Scientist: A glutamine on a strand of the target, alanine--tRNA ligase, sits in a site made of glycine-rich strands and a helix. The binder is a nanobody, numbered sequentially rather than by an antibody scheme.

Target: MPGVDAEALKTAAERLQQKLGESAVVLGSGTEGKVSLVAAFSKSVNGKGLQAGKFIGGIAKMCGGGGGGRPNLAQAGGRDPSKLKEALDSARELLVDGLR

Starting binder: QVQLVESGGGSVQAGGSLRLSCAASGSTSSIEAMGWFRQAPGKEREGVAALNTKDGSTYYANSVKGRFTVSLDNAKNTVYLQMNSLKPEDTALYYCAATIFDNDQPLGEFVYDYWGQGTQVTVSA

This is the structural model for those sequences.
């Protein structure tokens, strides 16, 4: 949802991961001039070589930003919300490829 | 939900000192780190100093090491920036920021979730 703050994104990602179990979750929100992104990756996702911090930092560059964090939970930001949909679509494709 | 309010800005001559304060309210137990950033006119916002609220580790930009000290008063949920030996190039709008994520980039602006409105520091020659 647009305009959702970082605490809400973190909570949503954690609740989704609890519901899904072993999973890779990426959520994003855009407002005027600001993009917020959160990634939550389970241990099985980390076992396939995907780390939330590295992954979400790479995605955030598409939105004119950056980020990082831990292998299991990370955040990123950006300055260009017009790129958010493209960034999330790219994230989905990269996760599908990485989780094969 | 974290709100940050900065104070302590002002004008000072080169060589002087100022102490900035940032009071945090709301979900303050969620805060993993707090930091100070600054933006001079026409420049990008840059990280100045940061403090990990869990282990007390501090981090400083090279341009301020030895002159600035960041500290935390847990009882008041307030972080301070003591600025000594101020130079005209320290003139900027200073922002307090907080993150609810454990992170490995303590001076990176994009890993901070909550921001204050800023307090102006002006250092005259």
């Amino acid at each position: 949802m647009p305009g959702v703050d970082a605490e809400a994104l973190k909570t949503a990602a954690e609740r989704l991961q609890q519901k899904l179990g072993e999973s890779a979750v990426v959520l994003g929100s855009g407002t005027e001039g600001k993009v917020s992104l959160v990634a939550a990756f389970s241990k099985s996702v980390n076992g396939k070589g995907l780390q939330a911090g590295k992954f979400i930092g790479g995605i955030a560059k598409m939105c004119g930003g950056g980020g990082g964090g831990r292998p299991n939970l990370a955040q990123a930001g950006g300055r260009d919300p017009s790129k958010l949909k493209e960034a999330l679509d790219s994230a989905r494709e990269l996760l599908v490829d990485g989780l094969r | 939900q974290v709100q940050l309010v900065e104070s302590g800005g002002g004008s000072v001559q080169a060589g002087g000192s100022l102490r900035l304060s940032c009071a945090a309210s709301g979900s303050t137990s969620s805060i993993e780190a707090m930091g100070w950033f600054r933006q001079a006119p026409g420049k990008e916002r840059e990280g100045v100093a940061a403090l990990n609220t869990k282990d007390g580790s501090t981090y400083y930009a090279n341009s301020v090491k030895g002159r600035f000290t960041v500290s935390l008063d847990n009882a008041k949920n307030t972080v301070y920036l003591q600025m000594n030996s101020l130079k005209p190039e320290d003139t900027a709008l200073y922002y307090c920021a907080a993150t609810i994520f454990d992170n490995d980039q303590p001076l990176g602006e994009f890993v901070y979730d909550y921001w204050g409105q800023g307090t102006q520091v002006t250092v005259s020659a």

How do they meet?

Colleague: Almost entirely through the binder's CDR3 loop, which reaches that glutamine, Q75, the glycines around G67, and the helix at A6, E7 and K10. All structures and binding changes here come from computation on predicted interfaces, not from measurement.

Scientist: I'll call the best design so far the parent. Take G to N at position 108 with D to N at position 113. G108 has no stable contact, while D113 rests on target A6 and hydrogen-bonds to Q75. Does that make a better binder?

Colleague: Yes, in the prediction, and this mutant becomes the parent. N113 keeps both contacts, and N108 grazes target G67. Binder V111 gains a backbone hydrogen bond to Q75, T99 loses its bond there, and Y114 settles against target D5. Removing a negative charge near the helix's acidic residues may help, but neither change is tested alone.

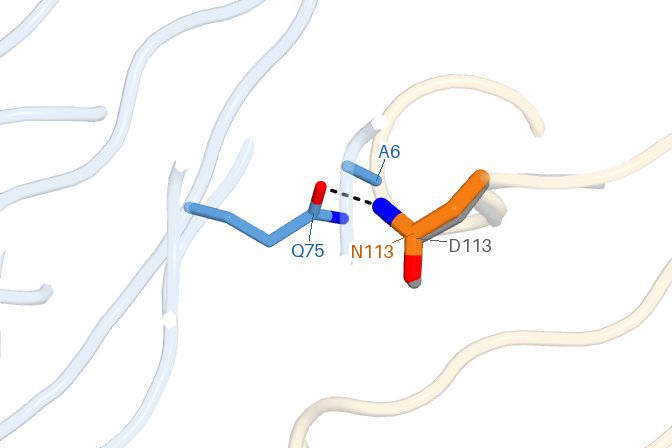
D to N at position 113, with the old side chain gray, the new one orange, and target A6 and Q75 blue. Each close-up shows one of several predicted models, with close polar atoms joined by dashes; only those that persist from model to model count as bonds in the text.

Scientist: Imagine Q to N at position 105 with F to G at position 110. Q105 hydrogen-bonds to the target's G67 backbone, and F110 covers G65, G66, G77, G78 and R79. How does affinity compare?

Colleague: It is predicted to be far lower, with no reliable binding pose. Glycines leave the backbone exposed for a ring to lie on, so losing the ring is a plausible cause, though the shorter side chain at 105 may contribute.

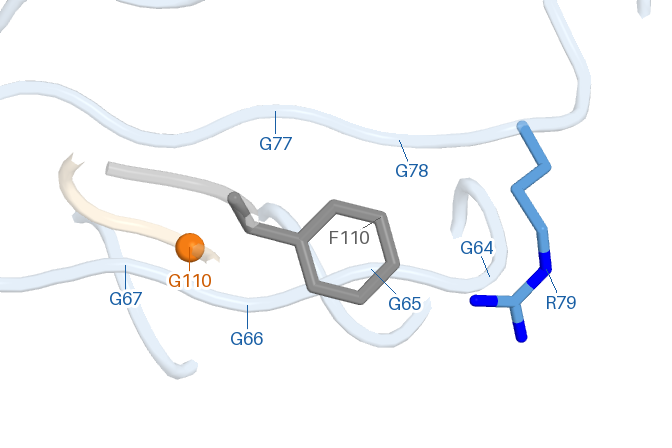
F to G at position 110, beside target G64 to G67 and G77 to R79.

Scientist: Is the binder better or worse with only F to R at position 110, replacing that ring on the glycines?

Colleague: Much worse, as modelled, and it cannot be placed with confidence. Arginine probably covers the flat patch poorly, and it would bring positive charge near target R79.

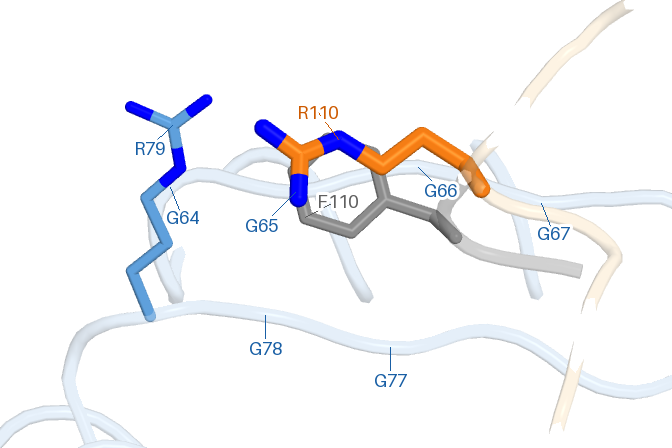
F to R at position 110, beside target G64 to G67 and G77 to R79.

Scientist: Binder Y112 only brushes target Q75. Is Y to K at position 112 enhancing, neutral or detrimental?

Colleague: Strongly detrimental in the prediction, with no dependable pose. So light a contact doesn't explain that. The tyrosine may support the loop's own shape.

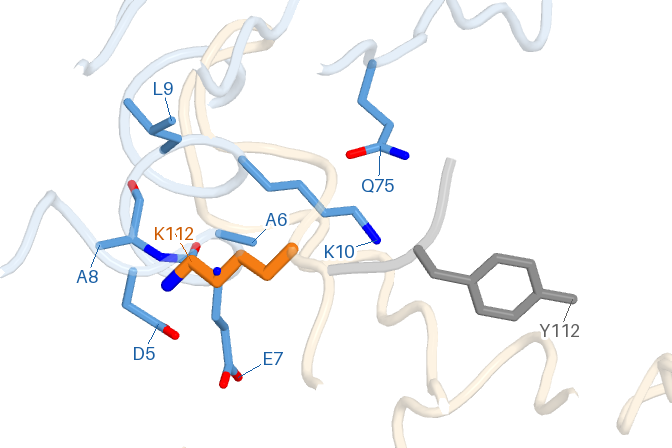
Y to K at position 112, laid onto the parent's pose, with target D5 to K10 and Q75.

Scientist: Binder F101 nestles among target K10, V38, L73, A74 and Q75. Does S in its place, F to S at position 101, improve binding?

Colleague: No, predicted binding is far weaker, and no clear pose emerges. A small polar serine presumably leaves this largely hydrophobic patch uncovered.

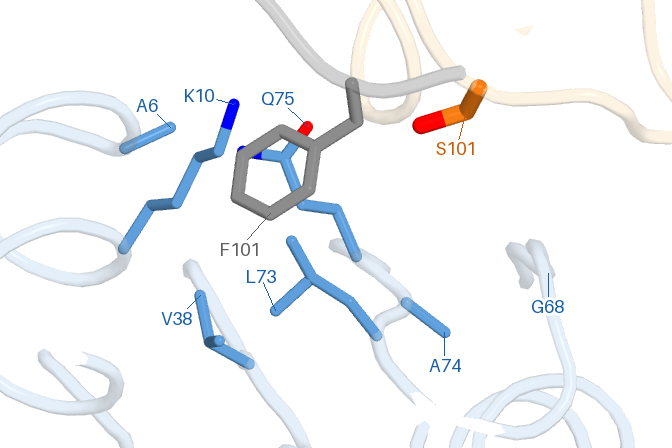
F to S at position 101, among target K10, V38, L73, A74 and Q75.

Scientist: Suppose we make F to T at position 101, in that same patch, with V to N at position 111. V111 lies against target G67, and its backbone hydrogen-bonds to Q75. Where does affinity stand?

Colleague: Far below the parent's, by computation, with the pose uncertain. Both changes swap a hydrophobic side chain for a polar one, and either could be responsible.

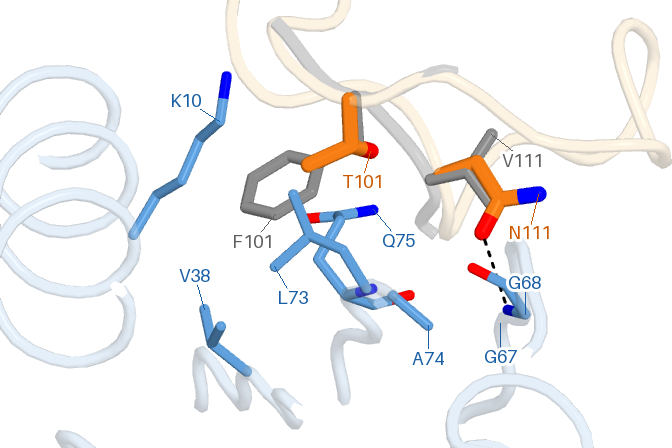
F to T at position 101 and V to N at position 111, with target K10, V38, G67, L73 and Q75.

Scientist: What about V to L at position 111 with Y to Q at position 112, where the parent touches target G67 and Q75? Better or worse?

Colleague: Predicted to be much worse, without a trustworthy pose. Leucine may be too bulky so close to the strand, or losing Y112 may be enough, as the lysine mutant suggests.

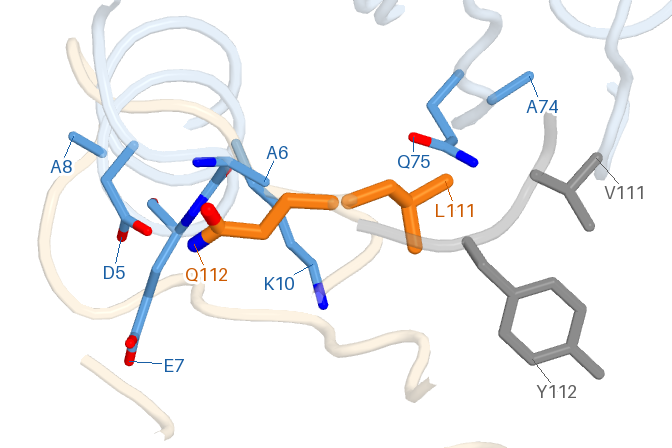
V to L at position 111 and Y to Q at position 112, laid onto the parent's pose, with target D5 to A8, K10, A74 and Q75.

Scientist: Classify V to A at position 111 with Y to D at position 114. V111 sits on target G67, while Y114 leans on D5 and hydrogen-bonds to it and to the E7 backbone.

Colleague: Severely detrimental, as computed, and the pose is unresolved. Alanine offers less packing surface, and aspartate would face two acidic target residues. Their shares of the loss can't be separated.

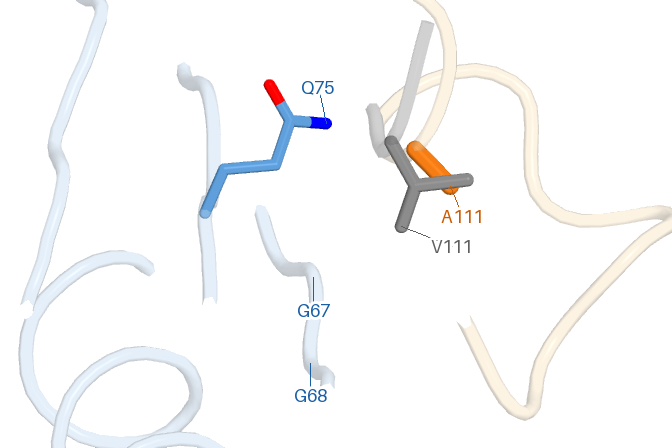
V to A at position 111, near target G67, G68 and Q75.

Scientist: Do N to T at position 103 and F to Y at position 110 make a better binder? N103 skims target G68 and G69, and F110 covers the glycine patch beside R79.

Colleague: Yes, the prediction improves, and both changes carry forward. The T103 backbone hydrogen-bonds to target R70. Y110 stays on G65, G66 and G77 and hydrogen-bonds to R79. Elsewhere, binder Q1 meets target V4, and binder N113 and Y114 bond to the G3 backbone as Y114 leaves D5. Keeping the ring while adding a hydroxyl plausibly helps, but T103 may share the credit.

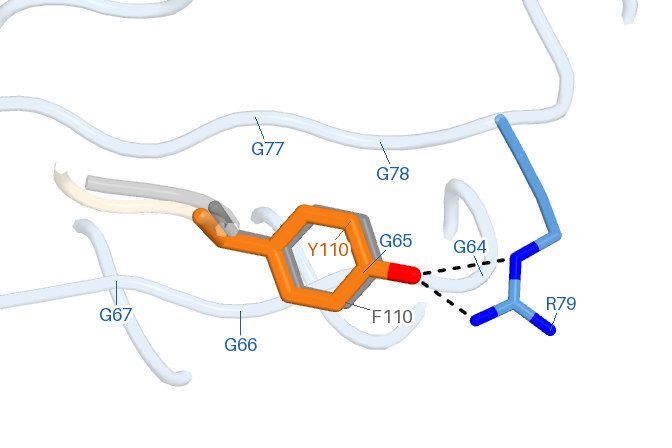
F to Y at position 110, beside target G64 to G67 and G77 to R79.

Scientist: Picture the parent with just N to R at position 52, a CDR2 residue with no lasting target contact. How does affinity compare?

Colleague: It is expected to be lower. R52 comes close to target R70, and binder T103 loses its bond to that arginine. Repulsion between the positive charges is the likely reason.

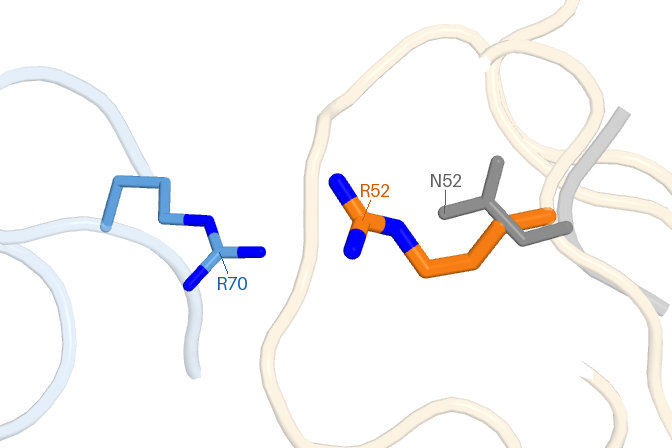
N to R at position 52, near target R70.

Scientist: Binder D102 forms a salt bridge with target R70, and N113 touches A6 and bonds to G3 and Q75. Is D to T at position 102 with N to G at position 113 better or worse?

Colleague: Far worse in the model, which finds no convincing pose. Threonine cannot make the salt bridge, and glycine has no side chain for Q75. Either loss might account for it.

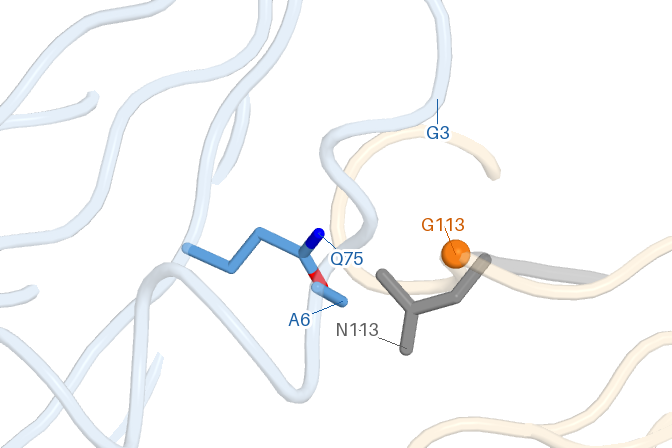
N to G at position 113, with target G3, A6 and Q75.

Scientist: How would you classify Y to R at position 110, where the tyrosine lies on the target's glycines and bonds to R79?

Colleague: As highly detrimental to predicted binding, with no settled pose. Arginine now fails in place of both aromatic residues, which suggests that size alone cannot replace a neutral ring.

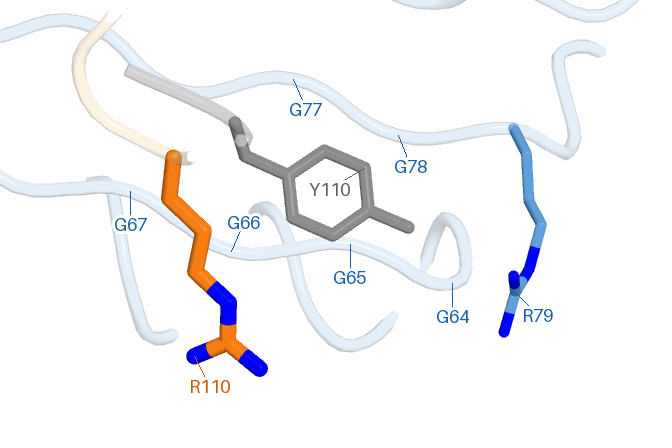
Y to R at position 110, beside target G64 to G67 and G77 to R79.

Scientist: Binder Q105 hydrogen-bonds to the target's G67 backbone. Does Q to V at position 105 improve the binder?

Colleague: Yes, by prediction, and this is the new parent. V105 rests against target G68. Binder D104 now meets G69, V111 presses on Q75, and T99 regains its bond to Q75, although the Y110 backbone loses its bond to Q75 and Y114 its bond to G3. A compact hydrophobic side chain seems to fit the glycine strand well enough to outweigh the lost hydrogen bonds.

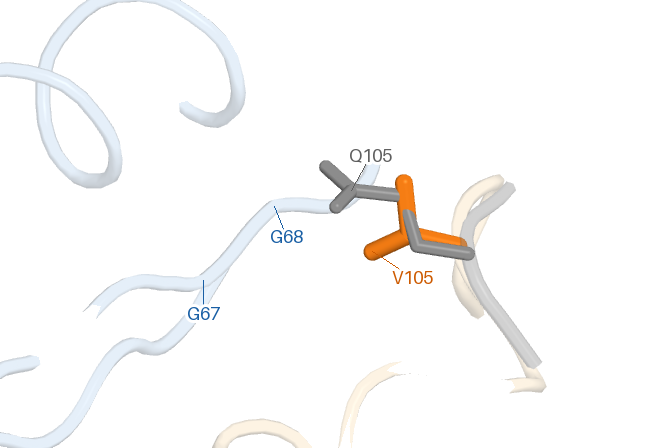
Q to V at position 105, with target G67 and G68.

Scientist: Imagine only T to S at position 99, where threonine has that bond to target Q75. What happens to affinity?

Colleague: Computed affinity rises, so the serine stays. S99 makes the same hydrogen bond, and the contacts don't explain the gain.

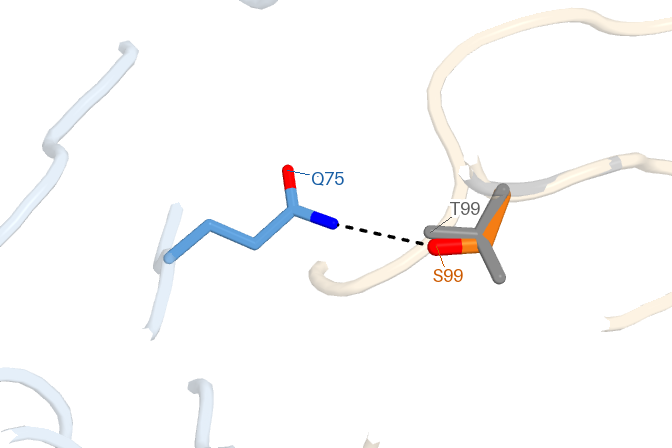
T to S at position 99, with target Q75.

Scientist: Consider D to E at position 104 with Y to L at position 110. D104 touches target G69 and bonds to its backbone, while Y110 spans the glycine patch and bonds to R79 and the G64 backbone. Better or worse?

Colleague: Much worse, the model predicts. E104 still touches G69 but loses the bond. L110 reaches only G65 and G66 and makes neither of the tyrosine's bonds. Binder I100 gains contact with target A6, and V111 loses G68. Branched leucine probably covers flat backbone less well than a ring, though E104 may also cost something.

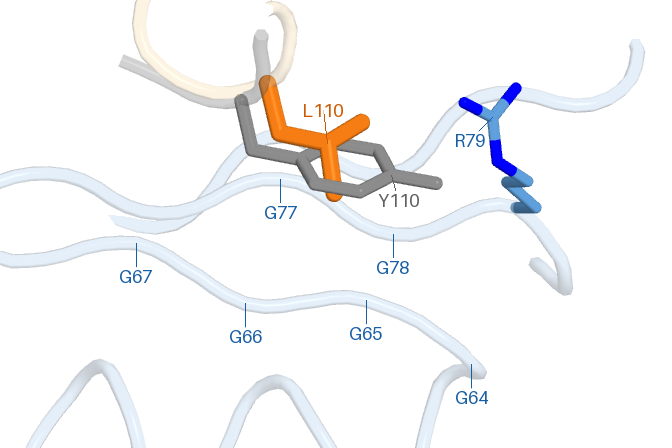
Y to L at position 110, beside target G64 to G67 and G77 to R79.

Scientist: Classify D to S at position 104 with Y to H at position 114. D104 has those contacts with target G69, and Y114 lies on G3 and hydrogen-bonds to E7.

Colleague: Strongly detrimental, as predicted. S104 keeps the bond to G69 but not the packing, and H114 hardly reaches G3 or E7. Both smaller side chains give up contact, so either may be to blame.

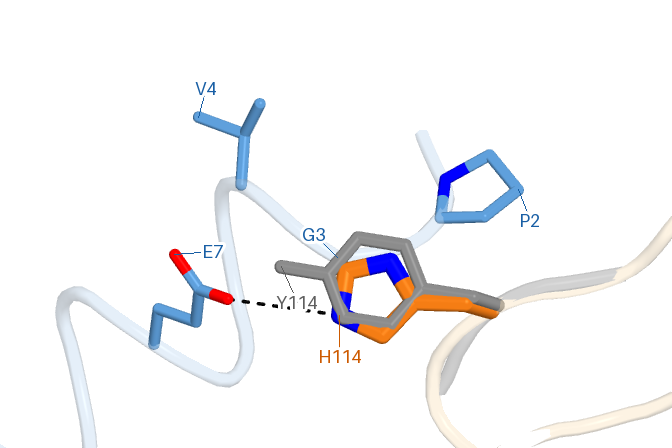
Y to H at position 114, with target P2, G3, V4 and E7.

Scientist: Which design is best overall?

Colleague: The parent carrying S99, T103, V105, N108, Y110 and N113. It is predicted to bind far better than the start, with a confidently modelled interface.

Its sequence: QVQLVESGGGSVQAGGSLRLSCAASGSTSSIEAMGWFRQAPGKEREGVAALNTKDGSTYYANSVKGRFTVSLDNAKNTVYLQMNSLKPEDTALYYCAASIFDTDVPLNEYVYNYWGQGTQVTVSA

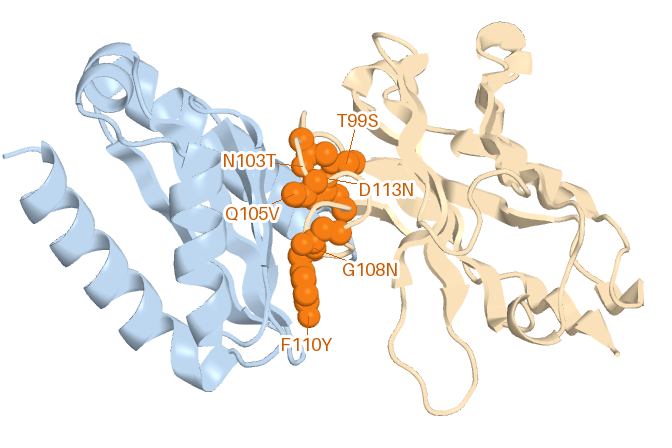
The whole final complex, with the target pale blue, the binder pale orange, and side chains that differ from the start as orange spheres.

Scientist: So what does this target want from a binder?

Colleague: The predictions favor two aromatic anchors in CDR3: phenylalanine at 101 against target V38 and L73, and a ring at 110 across the glycines, where tyrosine can also bond to R79. They favor compact valines at 105 and 111 along the glycine strand, and neutral hydrogen-bonding side chains for target Q75, serine at 99 and asparagine at 113. Binder Y112 is worth keeping despite its scant contact. So are D102 opposite target R70, D104 on G69 and Y114 by the helix, although the evidence for those, as for 111 and 113, comes from paired changes. The predictions argue against replacing the rings with small or charged side chains, and against positive charge near the target's R70 and R79.